A tyrosine sits midway along a strand of the bacterial alkaline-shock protein, flanked by two valines. Its ring offers a flat surface for packing, while the neighbouring backbone offers hydrogen bonds. This protein is our target, and the binder is a nanobody (VHH).

Target sequence: MQRVKSVGRPRRSGQVSITEQVIASIAGIAALEIEGVAGLWGNVADRLKALLGDERRGVLARLSEDSVRLTLHVAIQYGHPIRQVARRLQMRVKEEVETMTGLRVSGVDVYVQDLMLPGEREHE

Starting nanobody: EVQLVESGGGLVQPGGSLRLSCAASGFTFSEYLMSWVRQAPGKGLEWVATINRDGILKDYVDSVKGRFTISRDNAKKSLYLQMNSLRAEDTAVYYCAKGIIIPDDDEFDYRGQGTLVTVSS

Predicted complex (target, then binder):
């Protein structure tokens, strides 16, 4: 016999031990899917600075009772309409984080820290 | 502590020119994209222009293209905005900013004093 049950369906309301790092990872993956986003502004050195609270972190999640505020530091592909890309970022990241965590996203602030020439993972 | 100090504003007639400056300190200026934003009386903040770290890539809001030129001098830690063919609609307080900030609401409040540009006959 096998009794497979859906174990571990995350509960909303903070009964799941969701760390800010997990939330930031979800947000980062979602952000990289948006056309016009060249990358998150960070590398290994910037990740170390992010652990120390440096503003160069790619994604910062600030968790409150049952909500989270997200800050995204991104590079945008040059030639894309920055405000439209940022709005799509805000909408998509909010949707994805709320769906996957059950937390309310109180805001997604977008900081464009670099412009890059096209040519990386840009396929369309 | 990050400090951004704007200067060069003033009263000018339509069609005139002004050059704004921004002196930066408290961070490694050459590592950051820089922007100019403005706030007209009774209105929200409007992004005006952006320049990447090495000064090669520049972008502008449509209403100022061909009239304004953003530039930077990394050795002097300074950002500039050359404004030509000024119009009454360019009247605003101009701020320089580290990066481009698009808040989901108006929670972000970092900005310097700005410099006032008034374009009036």
């Amino acid at each position: 016999m096998q009794r497979v049950k859906s174990v571990g369906r995350p509960r909303r309301s903070g009964q799941v031990s969701i760390t800010e790092q997990v939330i930031a990872s979800i947000a980062g993956i979602a952000a990289l899917e948006i056309e016009g986003v060249a990358g998150l502004w960070g590398n290994v050195a910037d990740r170390l600075k992010a652990l120390l609270g440096d503003e160069r972190r790619g994604v910062l999640a600030r968790l409150s009772e049952d909500s989270v505020r997200l800050t995204l530091h991104v590079a945008i592909q040059y030639g894309h309409p920055i405000r439209q890309v940022a709005r799509r970022l805000q909408m998509r990241v909010k949707e994805e984080v709320e769906t996957m965590t059950g937390l309310r996203v109180s805001g997604v602030d977008v900081y464009v820290q670099d412009l890059m020439l096209p040519g990386e993972r840009e396929h369309e | 502590e990050v400090q951004l100090v704007e200067s060069g504003g003033g009263l000018v007639q339509p069609g005139g020119s002004l050059r704004l400056s921004c002196a930066a300190s408290g961070f490694t200026f050459s590592e950051y994209l820089m922007s100019w934003v403005r706030q007209a009386p009774g209105k929200g903040l409007e992004w005006v222009a952006t320049i990447n770290r090495d000064g090669i890539l520049k972008d502008y809001v449509d209403s100022v293209k061909g009239r304004f030129t953003i530039s930077r001098d990394n050795a002097k830690k300074s950002l500039y905005l050359q404004m030509n063919s000024l119009r009454a609609e360019d009247t605003a307080v101009y701020y320089c900013a580290k990066g481009i900030i698009i808040p989901d609401d108006d929670e972000f409040d970092y900005r310097g004093q700005g410099t006032l540009v008034t374009v009036s006959s």

All structures and effects on binding described here are computed, and none is measured. Residues are numbered sequentially along each chain, without an antibody numbering scheme.

In the starting model, the nanobody's CDR3 loop runs along the strand bearing that tyrosine, target Y111, while CDR1 and CDR2 meet the target around D114 and L115. Each round makes one edit to the reference, meaning the best design so far, and is judged against it.

## Round 1: I100L

The CDR3 edit I100L is expected to enhance affinity greatly, and it enters the reference. Both residues pack against target V112 and share a backbone hydrogen bond with it. Leucine gives up the contact with target I82, but binder D59 now meets I82, and binder framework residue W47 meets both I82 and target R83. Moving the side chain's branch away from the backbone may let this wider surface settle onto the helix.

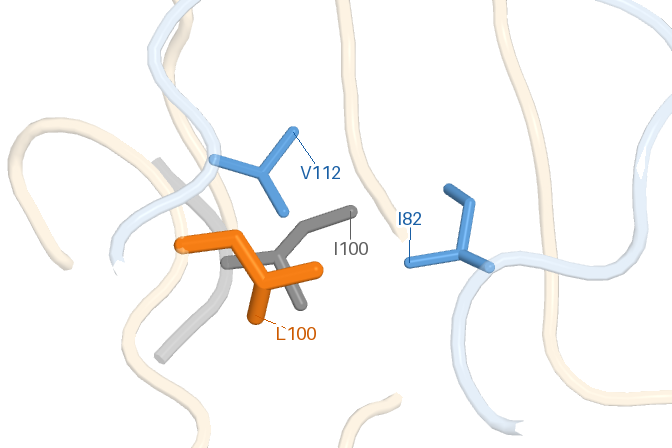
I100L near target I82 and V112, with the old side chain in gray, the new one in orange and target residues in blue. Here and below, any dashes link polar atoms that lie close in one sampled model; the description keeps to bonds found in a majority of the models.

## Round 2: D59N

In CDR2, D59N is predicted to be very harmful, so aspartate stays. Asparagine still touches target I82, but binder W47 loses its contact with that residue. Because the two side chains are nearly the same shape, the missing negative charge is a plausible cause, although D59 shows no salt bridge to the target.

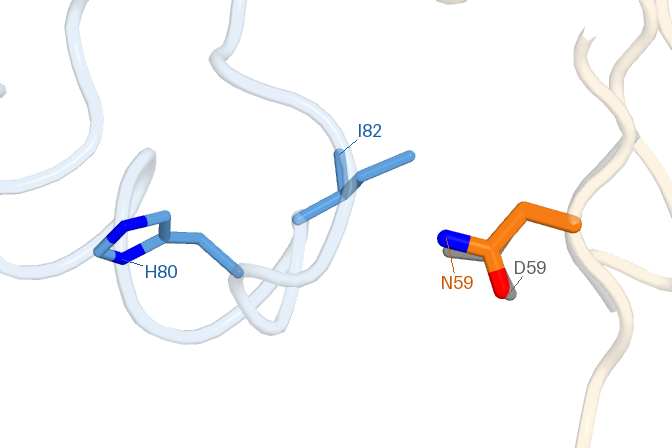
D59N beside target H80 and I82.

## Round 3: L100V

L100V is expected to reduce affinity sharply, and the reference keeps leucine. Valine preserves the packing and backbone hydrogen bond with target V112. Elsewhere, binder I102 reaches target R83, and binder D105 comes close to the like charge of target D109. Valine and isoleucine both branch at the beta carbon and both fare far worse than leucine, which suggests that early branching fits poorly here.

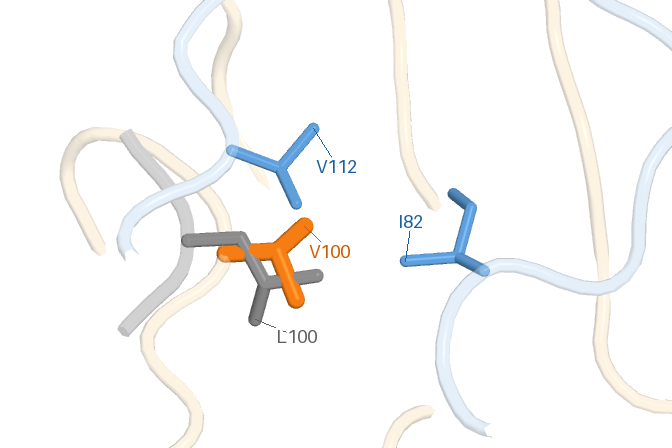
L100V with target I82 and V112.

## Round 4: Y32S

The CDR1 edit Y32S is predicted to be harmless, but it brings no gain and is not kept. Tyrosine only grazes target W41 and Q113, and serine has no lasting contact. Binder R53 also moves near target R47, another positive charge, at no evident net cost. The aromatic ring seems to contribute little.

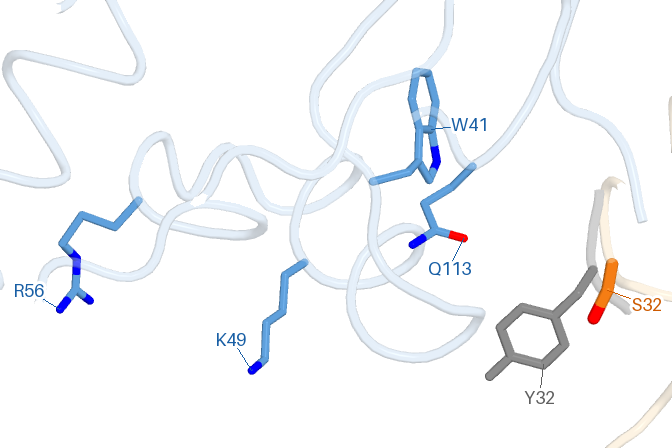
Y32S among target W41, K49, R56 and Q113.

## Round 5: L57M

L57M, in CDR2, is expected to reduce affinity and is set aside. Leucine lies against a hydrophobic patch of target Y78, L115 and L117. Methionine keeps these partners and adds target M116, so lost contacts do not explain the result. Its more flexible chain may cost more to hold in place.

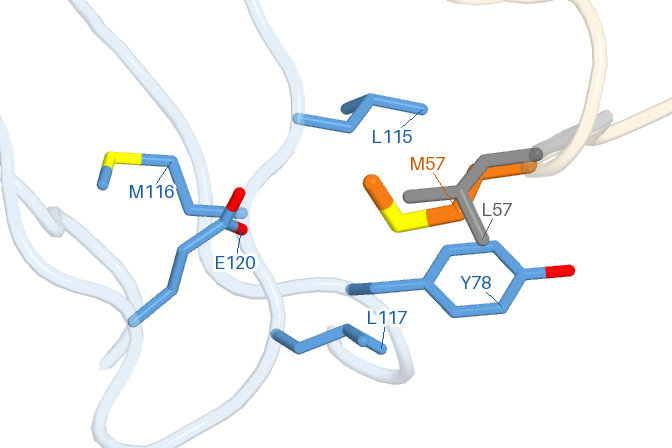
L57M against target Y78, L115, M116 and L117.

## Round 6: I101L

Back in CDR3, I101L is predicted to be helpful, and it joins I100L in the reference. The side chain rests on target Y111 before and after. Since these residues are isomers with the same partner, the gain presumably comes from shape, with leucine fitting the ring more comfortably.

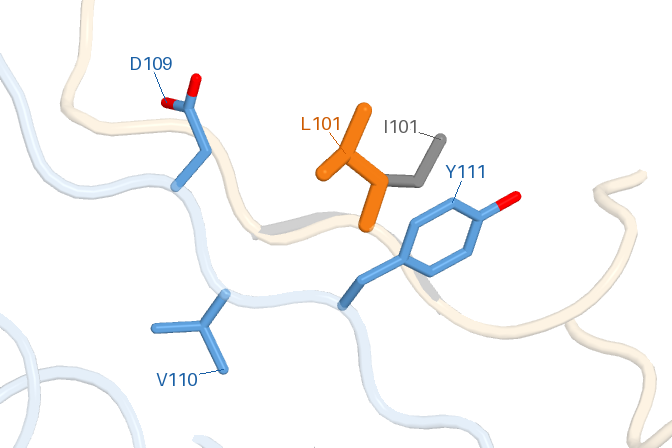
I101L alongside target D109, V110 and Y111.

## Round 7: D104G

With D104G, affinity is expected to stay about the same, and the reference is unchanged. This CDR3 aspartate packs against target G107 and V108 and forms hydrogen bonds with V108 and D109. Glycine loses the packing but bonds to both through its backbone, while binder P103 gains a backbone hydrogen bond to target Q90. The main chain can apparently do much of the work here.

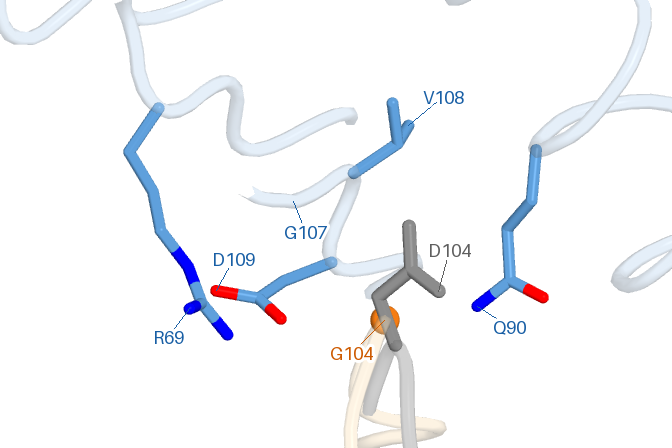
D104G near target Q90, G107, V108 and D109.

## Round 8: D59N

D59N, now tried with L101 present, is predicted to be harmful and is dropped again. Asparagine keeps the contact with target I82 and adds one with target Y78. The penalty is smaller than before, but its return in a second background supports a preference for the charged side chain.

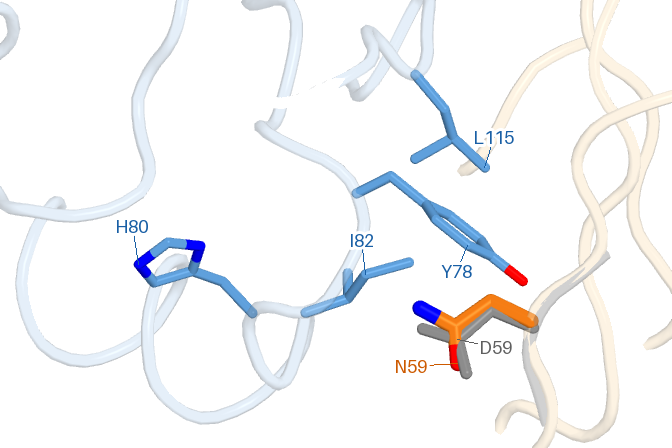
D59N with target Y78, H80, I82 and L115.

## Round 9: L33D

The CDR1 edit L33D is expected to reduce affinity greatly and is not carried forward. Leucine lies across target Q113, D114 and L115. With aspartate, the binder cannot be placed reliably, so there are no new contacts to read. A likely cost is replacing hydrophobic packing with a negative charge beside target D114.

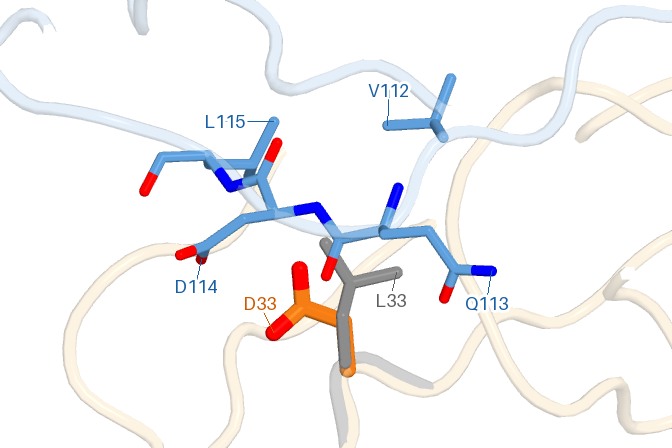
L33D overlaid on the reference pose, with target V112, Q113, D114 and L115.

## Round 10: L33N

L33N is also predicted to be very harmful, and leucine remains. Again the well-defined packing against target Q113, D114 and L115 gives way to an uncertain placement. Asparagine is neutral, so charge repulsion cannot account for both results. The simpler inference is that this position needs a nonpolar side chain.

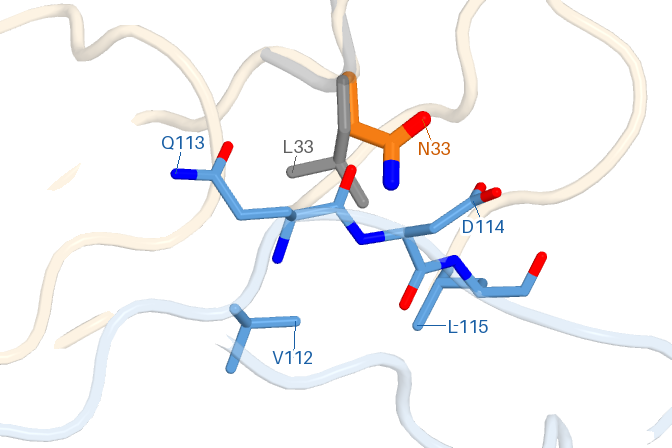
L33N superimposed on the reference pose, beside target V112, Q113, D114 and L115.

## Round 11: L101V

L101V is expected to reduce affinity, so the reference retains L101. Valine still touches target Y111, but binder K98 loses its backbone hydrogen bond to that tyrosine, while binder I102 gains contact with target R83. As at position 100, leucine outranks both beta-branched alternatives, perhaps because its bulk sits farther from the backbone.

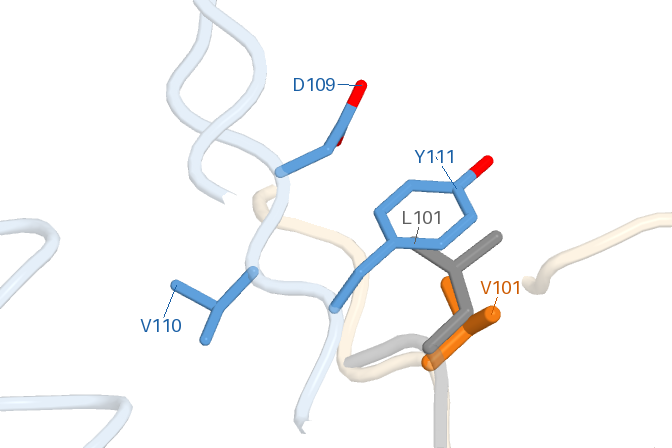
L101V next to target D109, V110 and Y111.

## Round 12: D104E

D104E is predicted to be neutral and is not adopted. Glutamate forms a salt bridge with target K94. It keeps the contact with target G107 and the hydrogen bonds to V108 and D109, but no longer packs against V108. A salt bridge must repay the cost of stripping water from both charges, and here it may only break even.

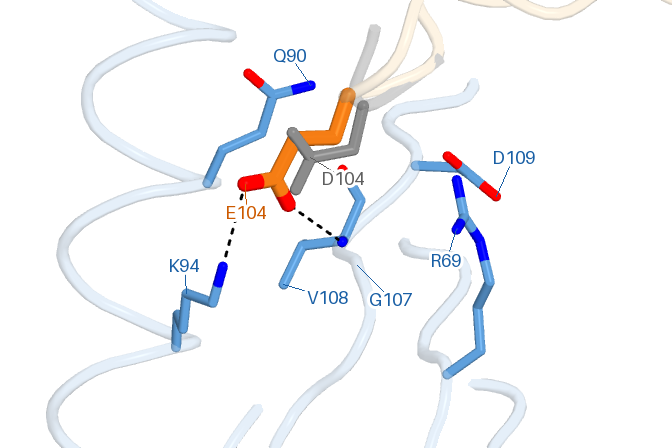
D104E among target K94, G107, V108 and D109.

## Round 13: P103I

The CDR3 edit P103I is predicted to be harmful, and proline stays. Proline only brushes target Q90 and D109, whereas isoleucine packs against D109. Next door, however, binder D104 loses its packing on target G107 and V108 and its backbone hydrogen bond to D109. The rigid proline ring probably serves to shape the loop for its neighbours.

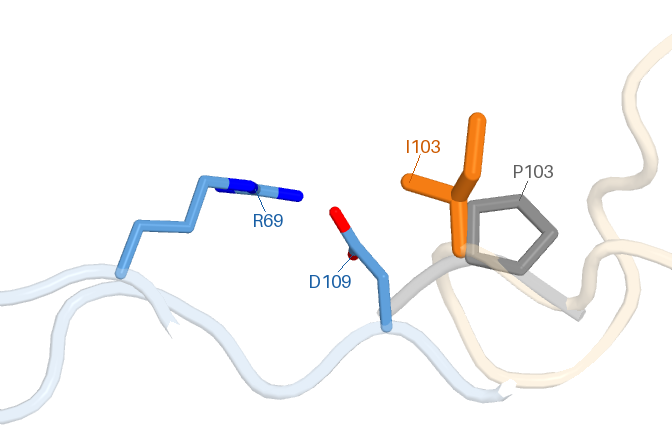
P103I with target R69 and D109.

## Round 14: G99F

G99F is expected to reduce affinity severely and is discarded. This CDR3 glycine makes only glancing contact with target Y111 and V112. Phenylalanine presses against target Y111 and Q113, and the binder shifts: its L33 leaves target L115, and its K98 loses the backbone hydrogen bond to Y111. There appears to be no room for a ring in the original arrangement.

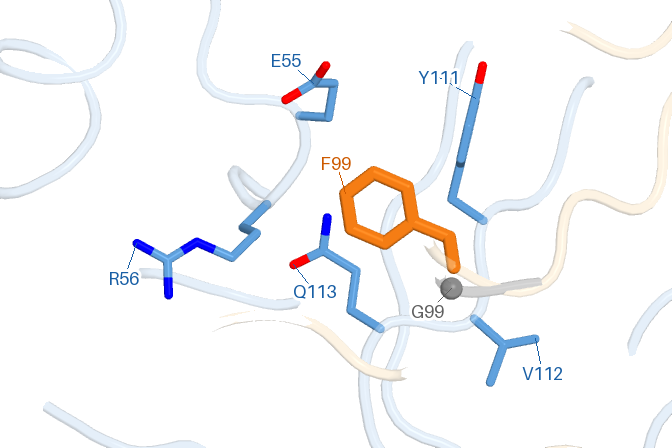
G99F near target Y111, V112 and Q113.

## Round 15: L57V

L57V is predicted to be harmful, leaving the reference as it is. Valine still meets target Y78, L115 and L117, but binder K58 loses its backbone hydrogen bond to Y78. New contacts from binder Y32 to target D46 and from binder D59 to Y78 evidently do not compensate. With both methionine and valine trailing leucine, this patch seems sensitive to shape.

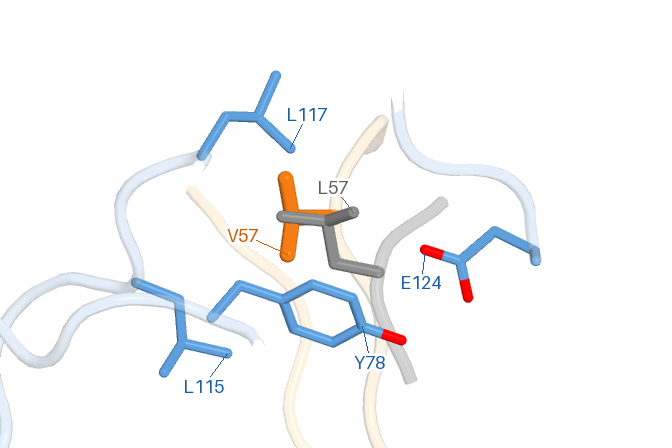
L57V against target Y78, L115 and L117.

## Round 16: Y32R

Y32R is expected to enhance affinity, and it becomes part of the reference. Tyrosine at this stage only skims target N43 and Q113, while arginine forms a hydrogen bond with Q113. Since replacing the ring with serine makes little difference, the benefit probably comes from the long polar side chain reaching a partner.

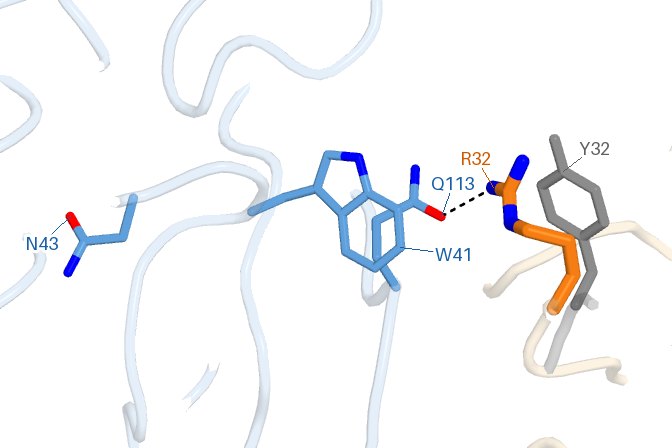
Y32R with target W41, N43 and Q113.

## Round 17: R53S

In CDR2, R53S is predicted to be harmful, so arginine is retained. It forms a salt bridge with target D114, whereas the short, neutral serine finds no stable partner. Losing that charge pair is the likely cause. Compare D104E, where adding a salt bridge leaves predicted affinity about the same: the value of such a pair depends on its setting.

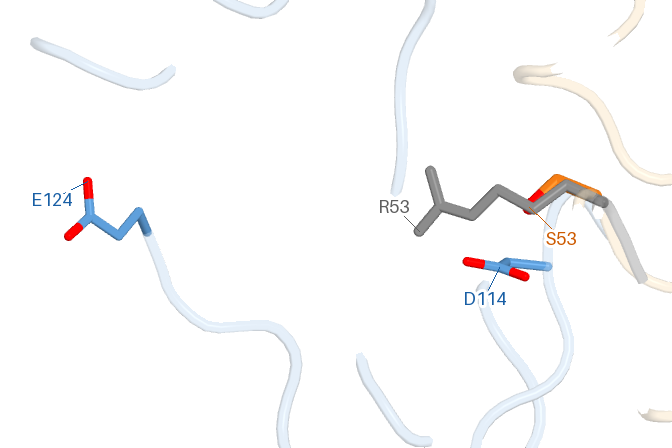
R53S beside target D114 and E124.

## What this target wants

The best design overall carries Y32R, I100L and I101L. It is predicted to bind far better than the starting nanobody, and its interface is modelled with confidence.

Final nanobody: EVQLVESGGGLVQPGGSLRLSCAASGFTFSERLMSWVRQAPGKGLEWVATINRDGILKDYVDSVKGRFTISRDNAKKSLYLQMNSLRAEDTAVYYCAKGLLIPDDDEFDYRGQGTLVTVSS

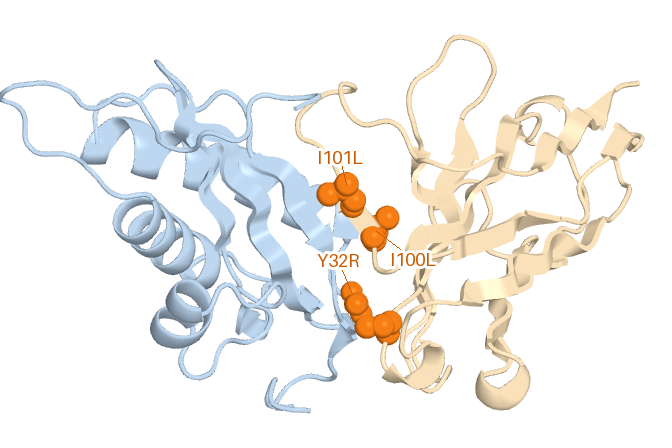
The whole final complex, with the target in pale blue, the binder in pale orange and side chains that differ from the start as orange spheres.

The predictions favor a CDR3 that pairs with the target strand, with backbone hydrogen bonds from binder L100 to target V112 and from binder I102 to target V110. Leucine is preferred at binder positions 100 and 101, the latter resting on target Y111. Glycine at 99 and proline at 103 appear to keep this loop seated, while position 104 accepts aspartate, glutamate or glycine.

Around that strand, the predictions favor leucine at binder positions 33 and 57, both touching target L115, and aspartate at 59, which joins binder W47 against target I82. Arginine suits binder positions 32 and 53, where it reaches target Q113 and D114 respectively.

They argue against beta-branched residues at binder positions 100 and 101, small polar residues at 33, a bulky ring at 99, isoleucine at 103, methionine or valine at 57, and removal of the charge at 53 or 59.